# Reshaping a nanobody against TsaE

The target was the bacterial tRNA threonylcarbamoyladenosine biosynthesis protein TsaE: MREYTLSQLEEAALQWWRELPRGAVVWLTGDLGTGKTTLVQAFTRAANATPATSPSFALVHEYASPEGPLIHVDCYRLRRPEEALDLDLPELGRRARLLFIEWPERAVPFVPAPDLHLKLFYGSSPDRRRIEGSR

The starting nanobody, numbered sequentially along its chain: QVQLVESGGGVVQPGRSLRLSCAASGFTDNIIAMGWYRQAPGKQRELVARIIIIVDRINYADSVKGRFTISRDNSKNTMYLQMNSLKPEDTAVYYCAAFVMEDRRVASVHWGQGTQVTVSS

Here is the predicted structure of the unmutated complex.
Amino acid sequence: MREYTLSQLEEAALQWWRELPRGAVVWLTGDLGTGKTTLVQAFTRAANATPATSPSFALVHEYASPEGPLIHVDCYRLRRPEEALDLDLPELGRRARLLFIEWPERAVPFVPAPDLHLKLFYGSSPDRRRIEGSR
Amino acid sequence: QVQLVESGGGVVQPGRSLRLSCAASGFTDNIIAMGWYRQAPGKQRELVARIIIIVDRINYADSVKGRFTISRDNSKNTMYLQMNSLKPEDTAVYYCAAFVMEDRRVASVHWGQGTQVTVSS
Repeated sequence: MREYTLSQLEEAALQWWRELPRGAVVWLTGDLGTGKTTLVQAFTRAANATPATSPSFALVHEYASPEGPLIHVDCYRLRRPEEALDLDLPELGRRARLLFIEWPERAVPFVPAPDLHLKLFYGSSPDRRRIEGSR
Repeated sequence: QVQLVESGGGVVQPGRSLRLSCAASGFTDNIIAMGWYRQAPGKQRELVARIIIIVDRINYADSVKGRFTISRDNSKNTMYLQMNSLKPEDTAVYYCAAFVMEDRRVASVHWGQGTQVTVSS
């Protein structure tokens, strides 16, 4: 587990971007406000990605990059886990360069298992976060 | 692969009933959910009713609650949708869907060909 400032988060995202294979699934877990969405945005910058046309699902956000789309699924507002079945996560995973699942615990067991699970915690000060990465 | 065949569609007057059937064949052992979806002209496909087999739960769209009932036969190979008190806004192509557990812990969706339901005077 390592502690990060915002600038260090950008560097970490670049490192993870380089390491992760095409089609990798990244879980993002942690309490509200720990920076899960901020981390996705750091990945989009590492990938030189830009927001794509609005998706048909409010929970799904796409970013176009030279290496393929980054797809961010935010499960926070799922009422029941099986609502994830309507997102067609297998199709999203097949076409994504990276697939990010925020709040995956809201969608278990209907969400793909991660290739990288990033767990975010509040750090020692308001401008720091702790991140634990695991398979 | 799973194959799905719908039947039971037709033209009926408002207030009447229809029963849709969906027969599943092929490799059905990994089906974890089955359901009915519908698509009206110019609209996106929407959930109507779904059985979540692995957690024994049934979901209904708000627009059909109290009027439609989803069920499966004893063999678990045929799914039904009993549609009572039909309204013109129920007019759509109705699709059977099966969610099949795939490698790496995700379900893929398989669709039937669709059956037309038309509710008009």

All structures and binding outcomes here were computed predictions, not measurements.

Mutant 1. Changing the nanobody's alanine 33 to leucine, arginine 57 to threonine, aspartate 103 to asparagine and valine 106 to asparagine was expected to loosen binding relative to the parent, the best design so far. No reliable pose emerged, but the replacements removed Arg57's salt bridge to target Glu82 and put a polar group where Val106 had met target Pro90 and Pro112.

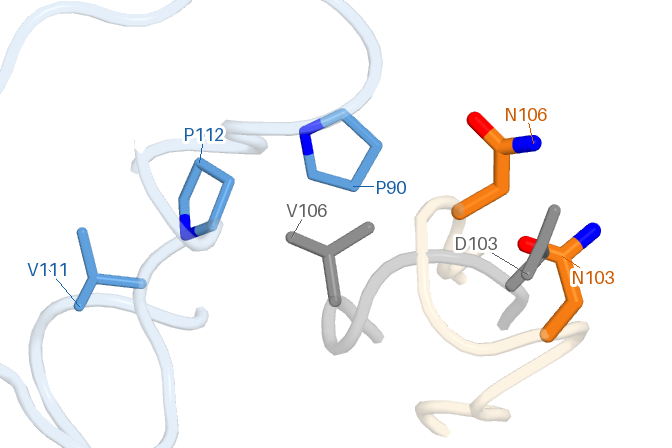
Valine 106 and aspartate 103 to asparagine, overlaid on the parent's pose, with old side chains gray, new ones orange and target Pro90, Val111 and Pro112 blue. Throughout, dashed lines are the polar contacts of just the one model drawn; some don't hold up in repeat predictions, and the text doesn't count them.

Mutant 2. Predicted binding after changing alanine 33 to serine was worse than the parent's. Ala33 had only grazed target Leu85, and the mutant's placement was uncertain. A hydroxyl may have been unwelcome beside that leucine.

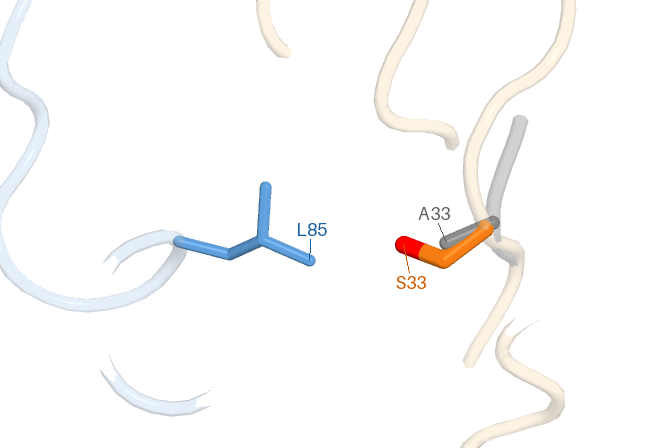
Alanine 33 to serine, overlaid on the parent's pose near target Leu85.

Mutant 3. According to the structural model, alanine 107 to leucine left binding about the same. The larger side chain rested against target Pro90, but binder Val106 lost that contact, Tyr37 lost its hydrogen bond to target Asp86, and Asn59 stopped packing against target Glu82. Gains and losses may have cancelled.

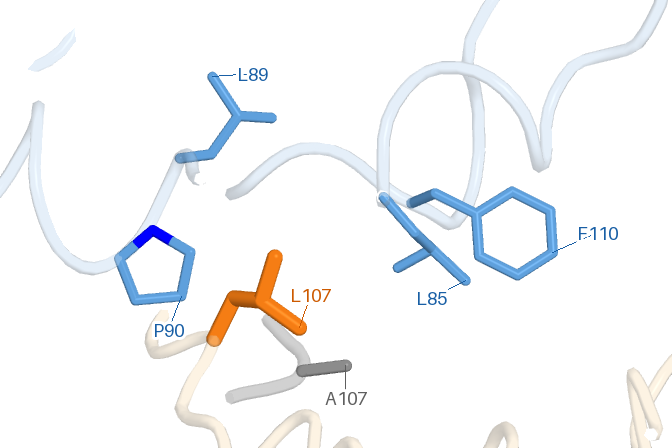
Alanine 107 to leucine, with target Leu85, Pro90 and Phe110.

Mutant 4. This mutant combined arginine 50 to proline, arginine 57 to isoleucine, asparagine 59 to phenylalanine and serine 108 to threonine. It was predicted to bind more weakly, with no dependable pose. Removing the arginines' salt bridges to target Asp86 and Glu82 was a likely cost, and proline may also have distorted the backbone.

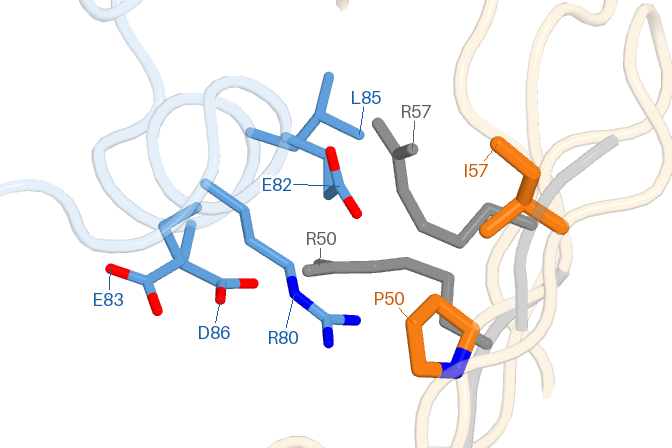
Arginine 57 to isoleucine and arginine 50 to proline, overlaid on the parent's pose near target Glu82 and Asp86.

Mutant 5. As a result of isoleucine 32 to glutamine, isoleucine 54 to leucine, phenylalanine 99 to leucine and arginine 105 to tyrosine, predicted affinity fell. In the parent, both isoleucines had touched target Phe110, Phe99 had met target Leu85, and Arg105 had hydrogen-bonded to target Ala113's backbone. The new pose was unclear, and no single replacement could be blamed.

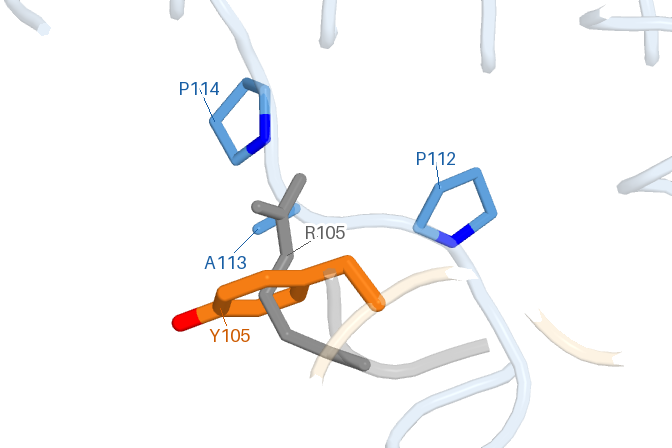
Arginine 105 to tyrosine, overlaid on the parent's pose near target Pro112, Ala113 and Pro114.

Mutant 6. As far as modelled binding went, methionine 101 to arginine with alanine 107 to leucine was neutral. Neither original residue had much contact to lose, and the mutant's pose was too uncertain to reveal new ones.

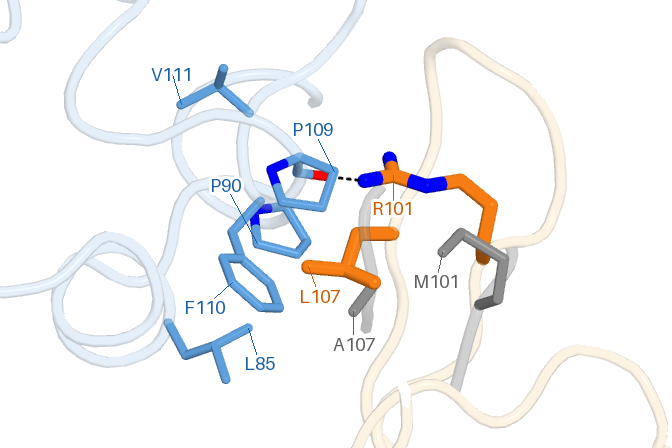
Alanine 107 to leucine and methionine 101 to arginine, with target Pro90, Pro109 and Phe110.

Mutant 7. The mutant carrying valine 55 to leucine, phenylalanine 99 to tyrosine, methionine 101 to arginine and valine 109 to phenylalanine was expected to bind more tightly, and became the parent. Previously idle positions now reached the target: Leu55 met its Phe110, Arg101 hydrogen-bonded to its Pro109 backbone, and Phe109 lay against its Leu85 and Asp88. Tyr99 kept the contact with target Leu85. The wider footprint probably helped, though the credit could not be divided.

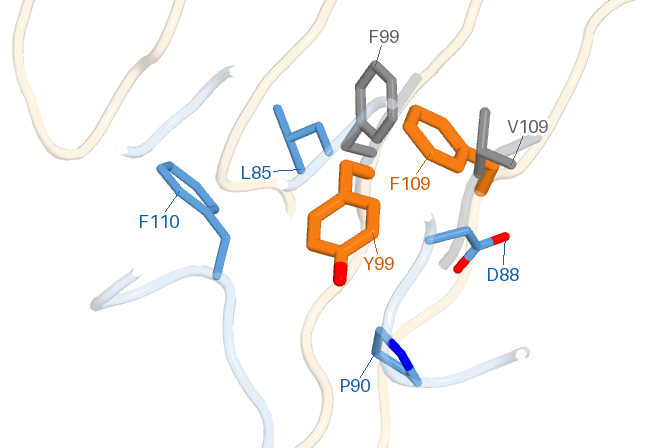
Phenylalanine 99 to tyrosine and valine 109 to phenylalanine, with target Leu85, Asp88 and Phe110.

Mutant 8. Computed binding after asparagine 59 to histidine, arginine 105 to tyrosine, alanine 107 to tryptophan and serine 108 to glutamate was far worse than the new parent's. No pose could be trusted. Losing Arg105's salt bridge to target Asp115 may have hurt, as may crowding a tryptophan against target Pro90.

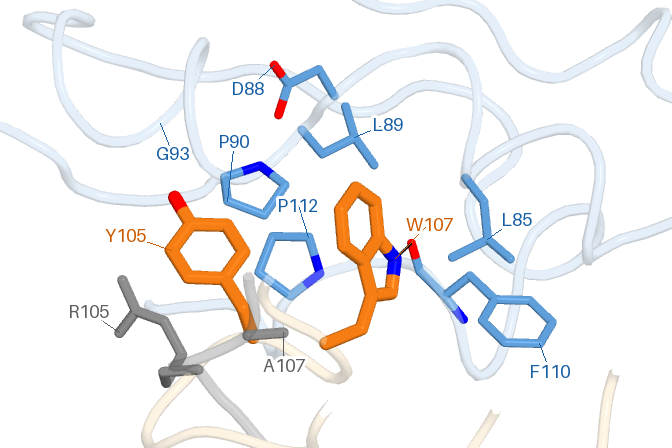
Arginine 105 to tyrosine and alanine 107 to tryptophan, with target Pro90, Phe110 and Pro112.

Mutant 9. In the model, alanine 33 to serine with aspartate 56 to asparagine decreased binding. Binder position 33 still just brushed target Leu85 and position 56 still had no steady partner, so the contacts offered no explanation. Serine alone had, however, also done worse in mutant 2.

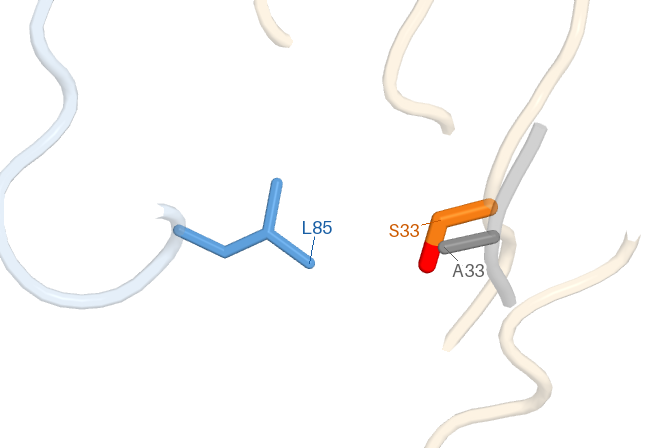
Alanine 33 to serine, with target Leu85.

Mutant 10. Next came isoleucine 32 to leucine with alanine 107 to leucine. This binder was predicted to bind far more strongly, and both replacements were kept. Leu32 stayed on target Phe110, while position 107 traded target Pro90 and Arg94 for Phe110, Val111 and Pro112. Binder Tyr99 and Arg101 gained hydrogen bonds to the same loop's backbone. Leu107 had been neutral earlier, so the gain may have depended on Leu32 or on the replacements from mutant 7.

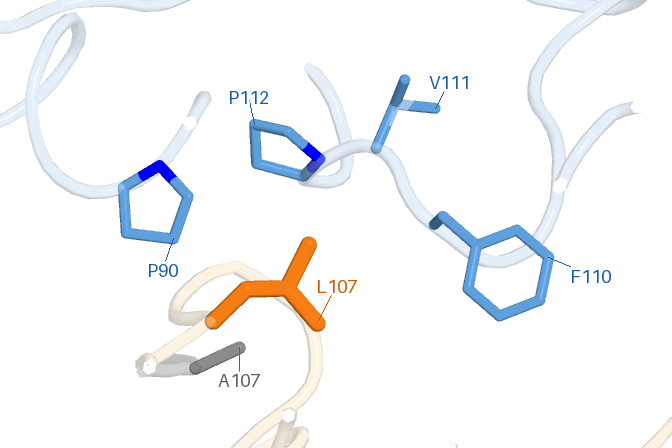
Alanine 107 to leucine, with target Phe110, Val111 and Pro112.

Mutant 11. Changing arginine 101 to aspartate cost predicted affinity. Arginine had hydrogen-bonded to the backbone of target Pro109 and Val111, whereas aspartate found no steady contact. Its short, negative side chain cannot donate hydrogen bonds to backbone carbonyls, a likely reason for the drop.

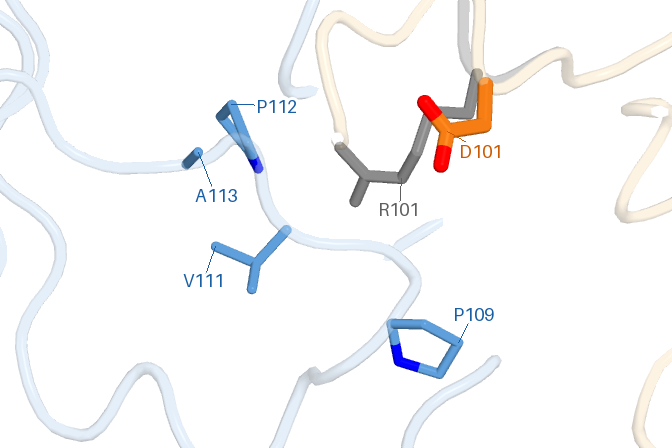
Arginine 101 to aspartate, with target Pro109 and Val111.

Mutant 12. For predicted binding, the combination of isoleucine 52 to tyrosine with arginine 57, arginine 105 and leucine 107 each to asparagine was highly detrimental. The complex could not be placed reliably. The replacements removed salt bridges to target Glu82 and Asp115 and made a hydrophobic contact at binder position 107 polar, any of which could have mattered.

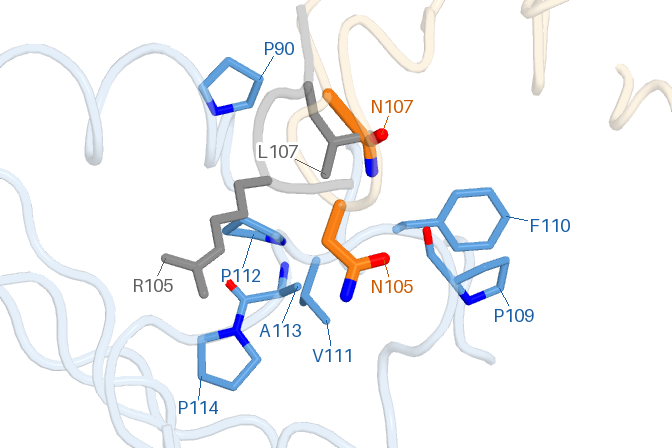
Arginine 105 and leucine 107 to asparagine, overlaid on the parent's pose near target Phe110 through Pro114.

Mutant 13. The aspartate 103 to threonine mutant was expected to bind more tightly, and became the parent. Neither side chain touched the target steadily, and binder Leu107 even lost contact with target Phe110, so the contacts did not explain the gain.

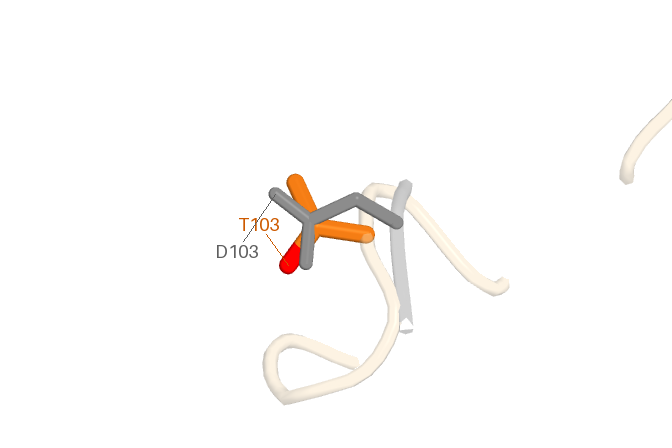
Aspartate 103 to threonine, with no target residue close enough to draw.

Mutant 14. Modelled binding after arginine 50 to tyrosine, leucine 55 to phenylalanine, tyrosine 99 to leucine and leucine 107 to methionine was far worse. The pose was doubtful, but tyrosine could not reproduce Arg50's salt bridge to target Asp86, nor leucine the hydrogen bond from Tyr99 to target Phe110's backbone.

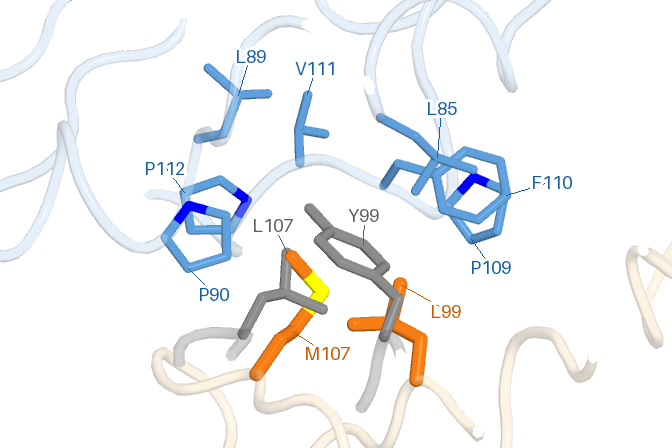
Leucine 107 to methionine and tyrosine 99 to leucine, with target Leu85, Phe110 and Pro112.

Mutant 15. As a result of phenylalanine 109 to threonine, predicted affinity fell sharply. The ring had lain against target Leu85, while threonine only skimmed target Pro90. This lone replacement suggested that a large hydrophobic side chain mattered here.

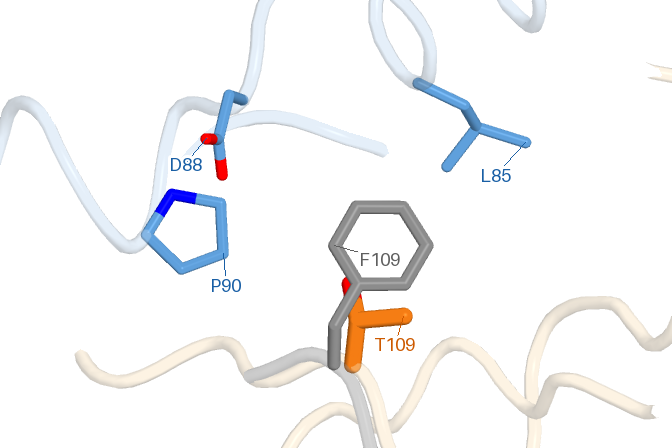
Phenylalanine 109 to threonine, with target Leu85, Asp88 and Pro90.

Mutant 16. As far as computed binding went, tyrosine 99 to alanine, arginine 101 to tyrosine, serine 108 to aspartate and phenylalanine 109 to leucine were together very harmful. No convincing pose was found. Stripping both aromatic rings from target Leu85 plausibly contributed, along with losing Arg101.

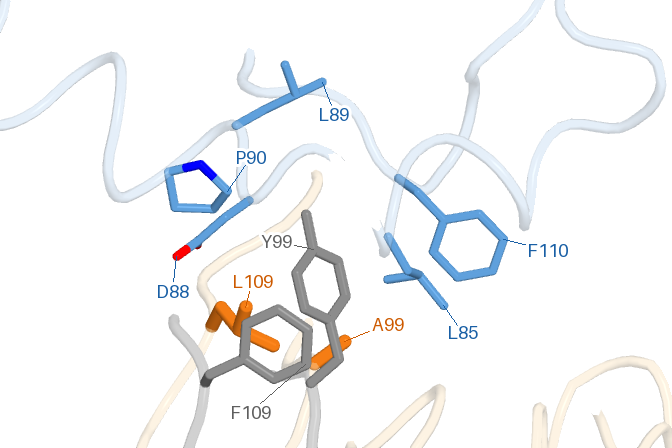
Tyrosine 99 to alanine and phenylalanine 109 to leucine, with target Leu85, Pro90 and Phe110.

Mutant 17. The mutant with arginine 50 to asparagine, tyrosine 99 to isoleucine, arginine 101 to lysine and phenylalanine 109 to leucine was expected to bind far less tightly. Its placement was unresolved. Binder Arg50, Tyr99 and Phe109 had all leaned on target Leu85, and smaller substitutes perhaps failed to cover it.

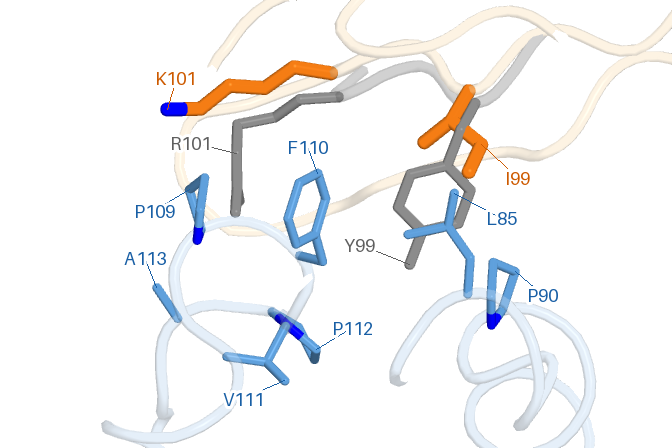
Tyrosine 99 to isoleucine and arginine 101 to lysine, overlaid on the parent's pose near target Leu85, Pro109 and Phe110.

Mutant 18. Predicted binding after leucine 107 to isoleucine was on par with the parent's, so leucine stayed. Isoleucine still met target Val111 and Pro112 and added Phe110, suggesting that either branched hydrophobic shape fitted.

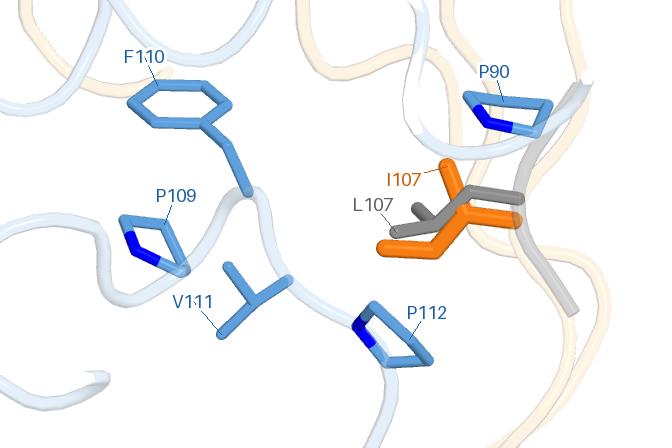
Leucine 107 to isoleucine, with target Phe110, Val111 and Pro112.

The best design was mutant 13, which carried the new residues Leu32, Leu55, Tyr99, Arg101, Thr103, Leu107 and Phe109. Its interface was modelled with confidence, and it was predicted to bind far better than the start.

Its sequence: QVQLVESGGGVVQPGRSLRLSCAASGFTDNILAMGWYRQAPGKQRELVARIIIILDRINYADSVKGRFTISRDNSKNTMYLQMNSLKPEDTAVYYCAAYVRETRRVLSFHWGQGTQVTVSS

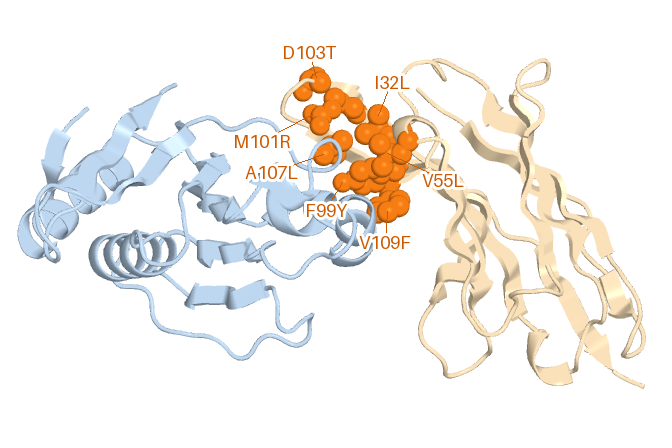
The final complex, with the target pale blue, the binder pale orange and side chains that differ from the start as orange spheres.

The predictions favored hydrophobic cover for two parts of TsaE. Binder Tyr99 and Phe109 supplied aromatic rings at the target's helical Leu85, while leucines or isoleucines at binder positions 32, 52, 54, 55 and 107 lined the target loop around Phe110. They also favored hydrogen-bond donors for that loop's backbone, binder Tyr99 and Arg101, and threonine over aspartate at 103, for unclear reasons.

Binder arginines 50, 57 and 105 paired with target Asp86, Glu82 and Asp115, respectively, and looked worth keeping, though they were only replaced in groups. The clearest things to avoid in the binder were serine at 33, aspartate at 101 and, above all, a small polar side chain such as threonine at 109.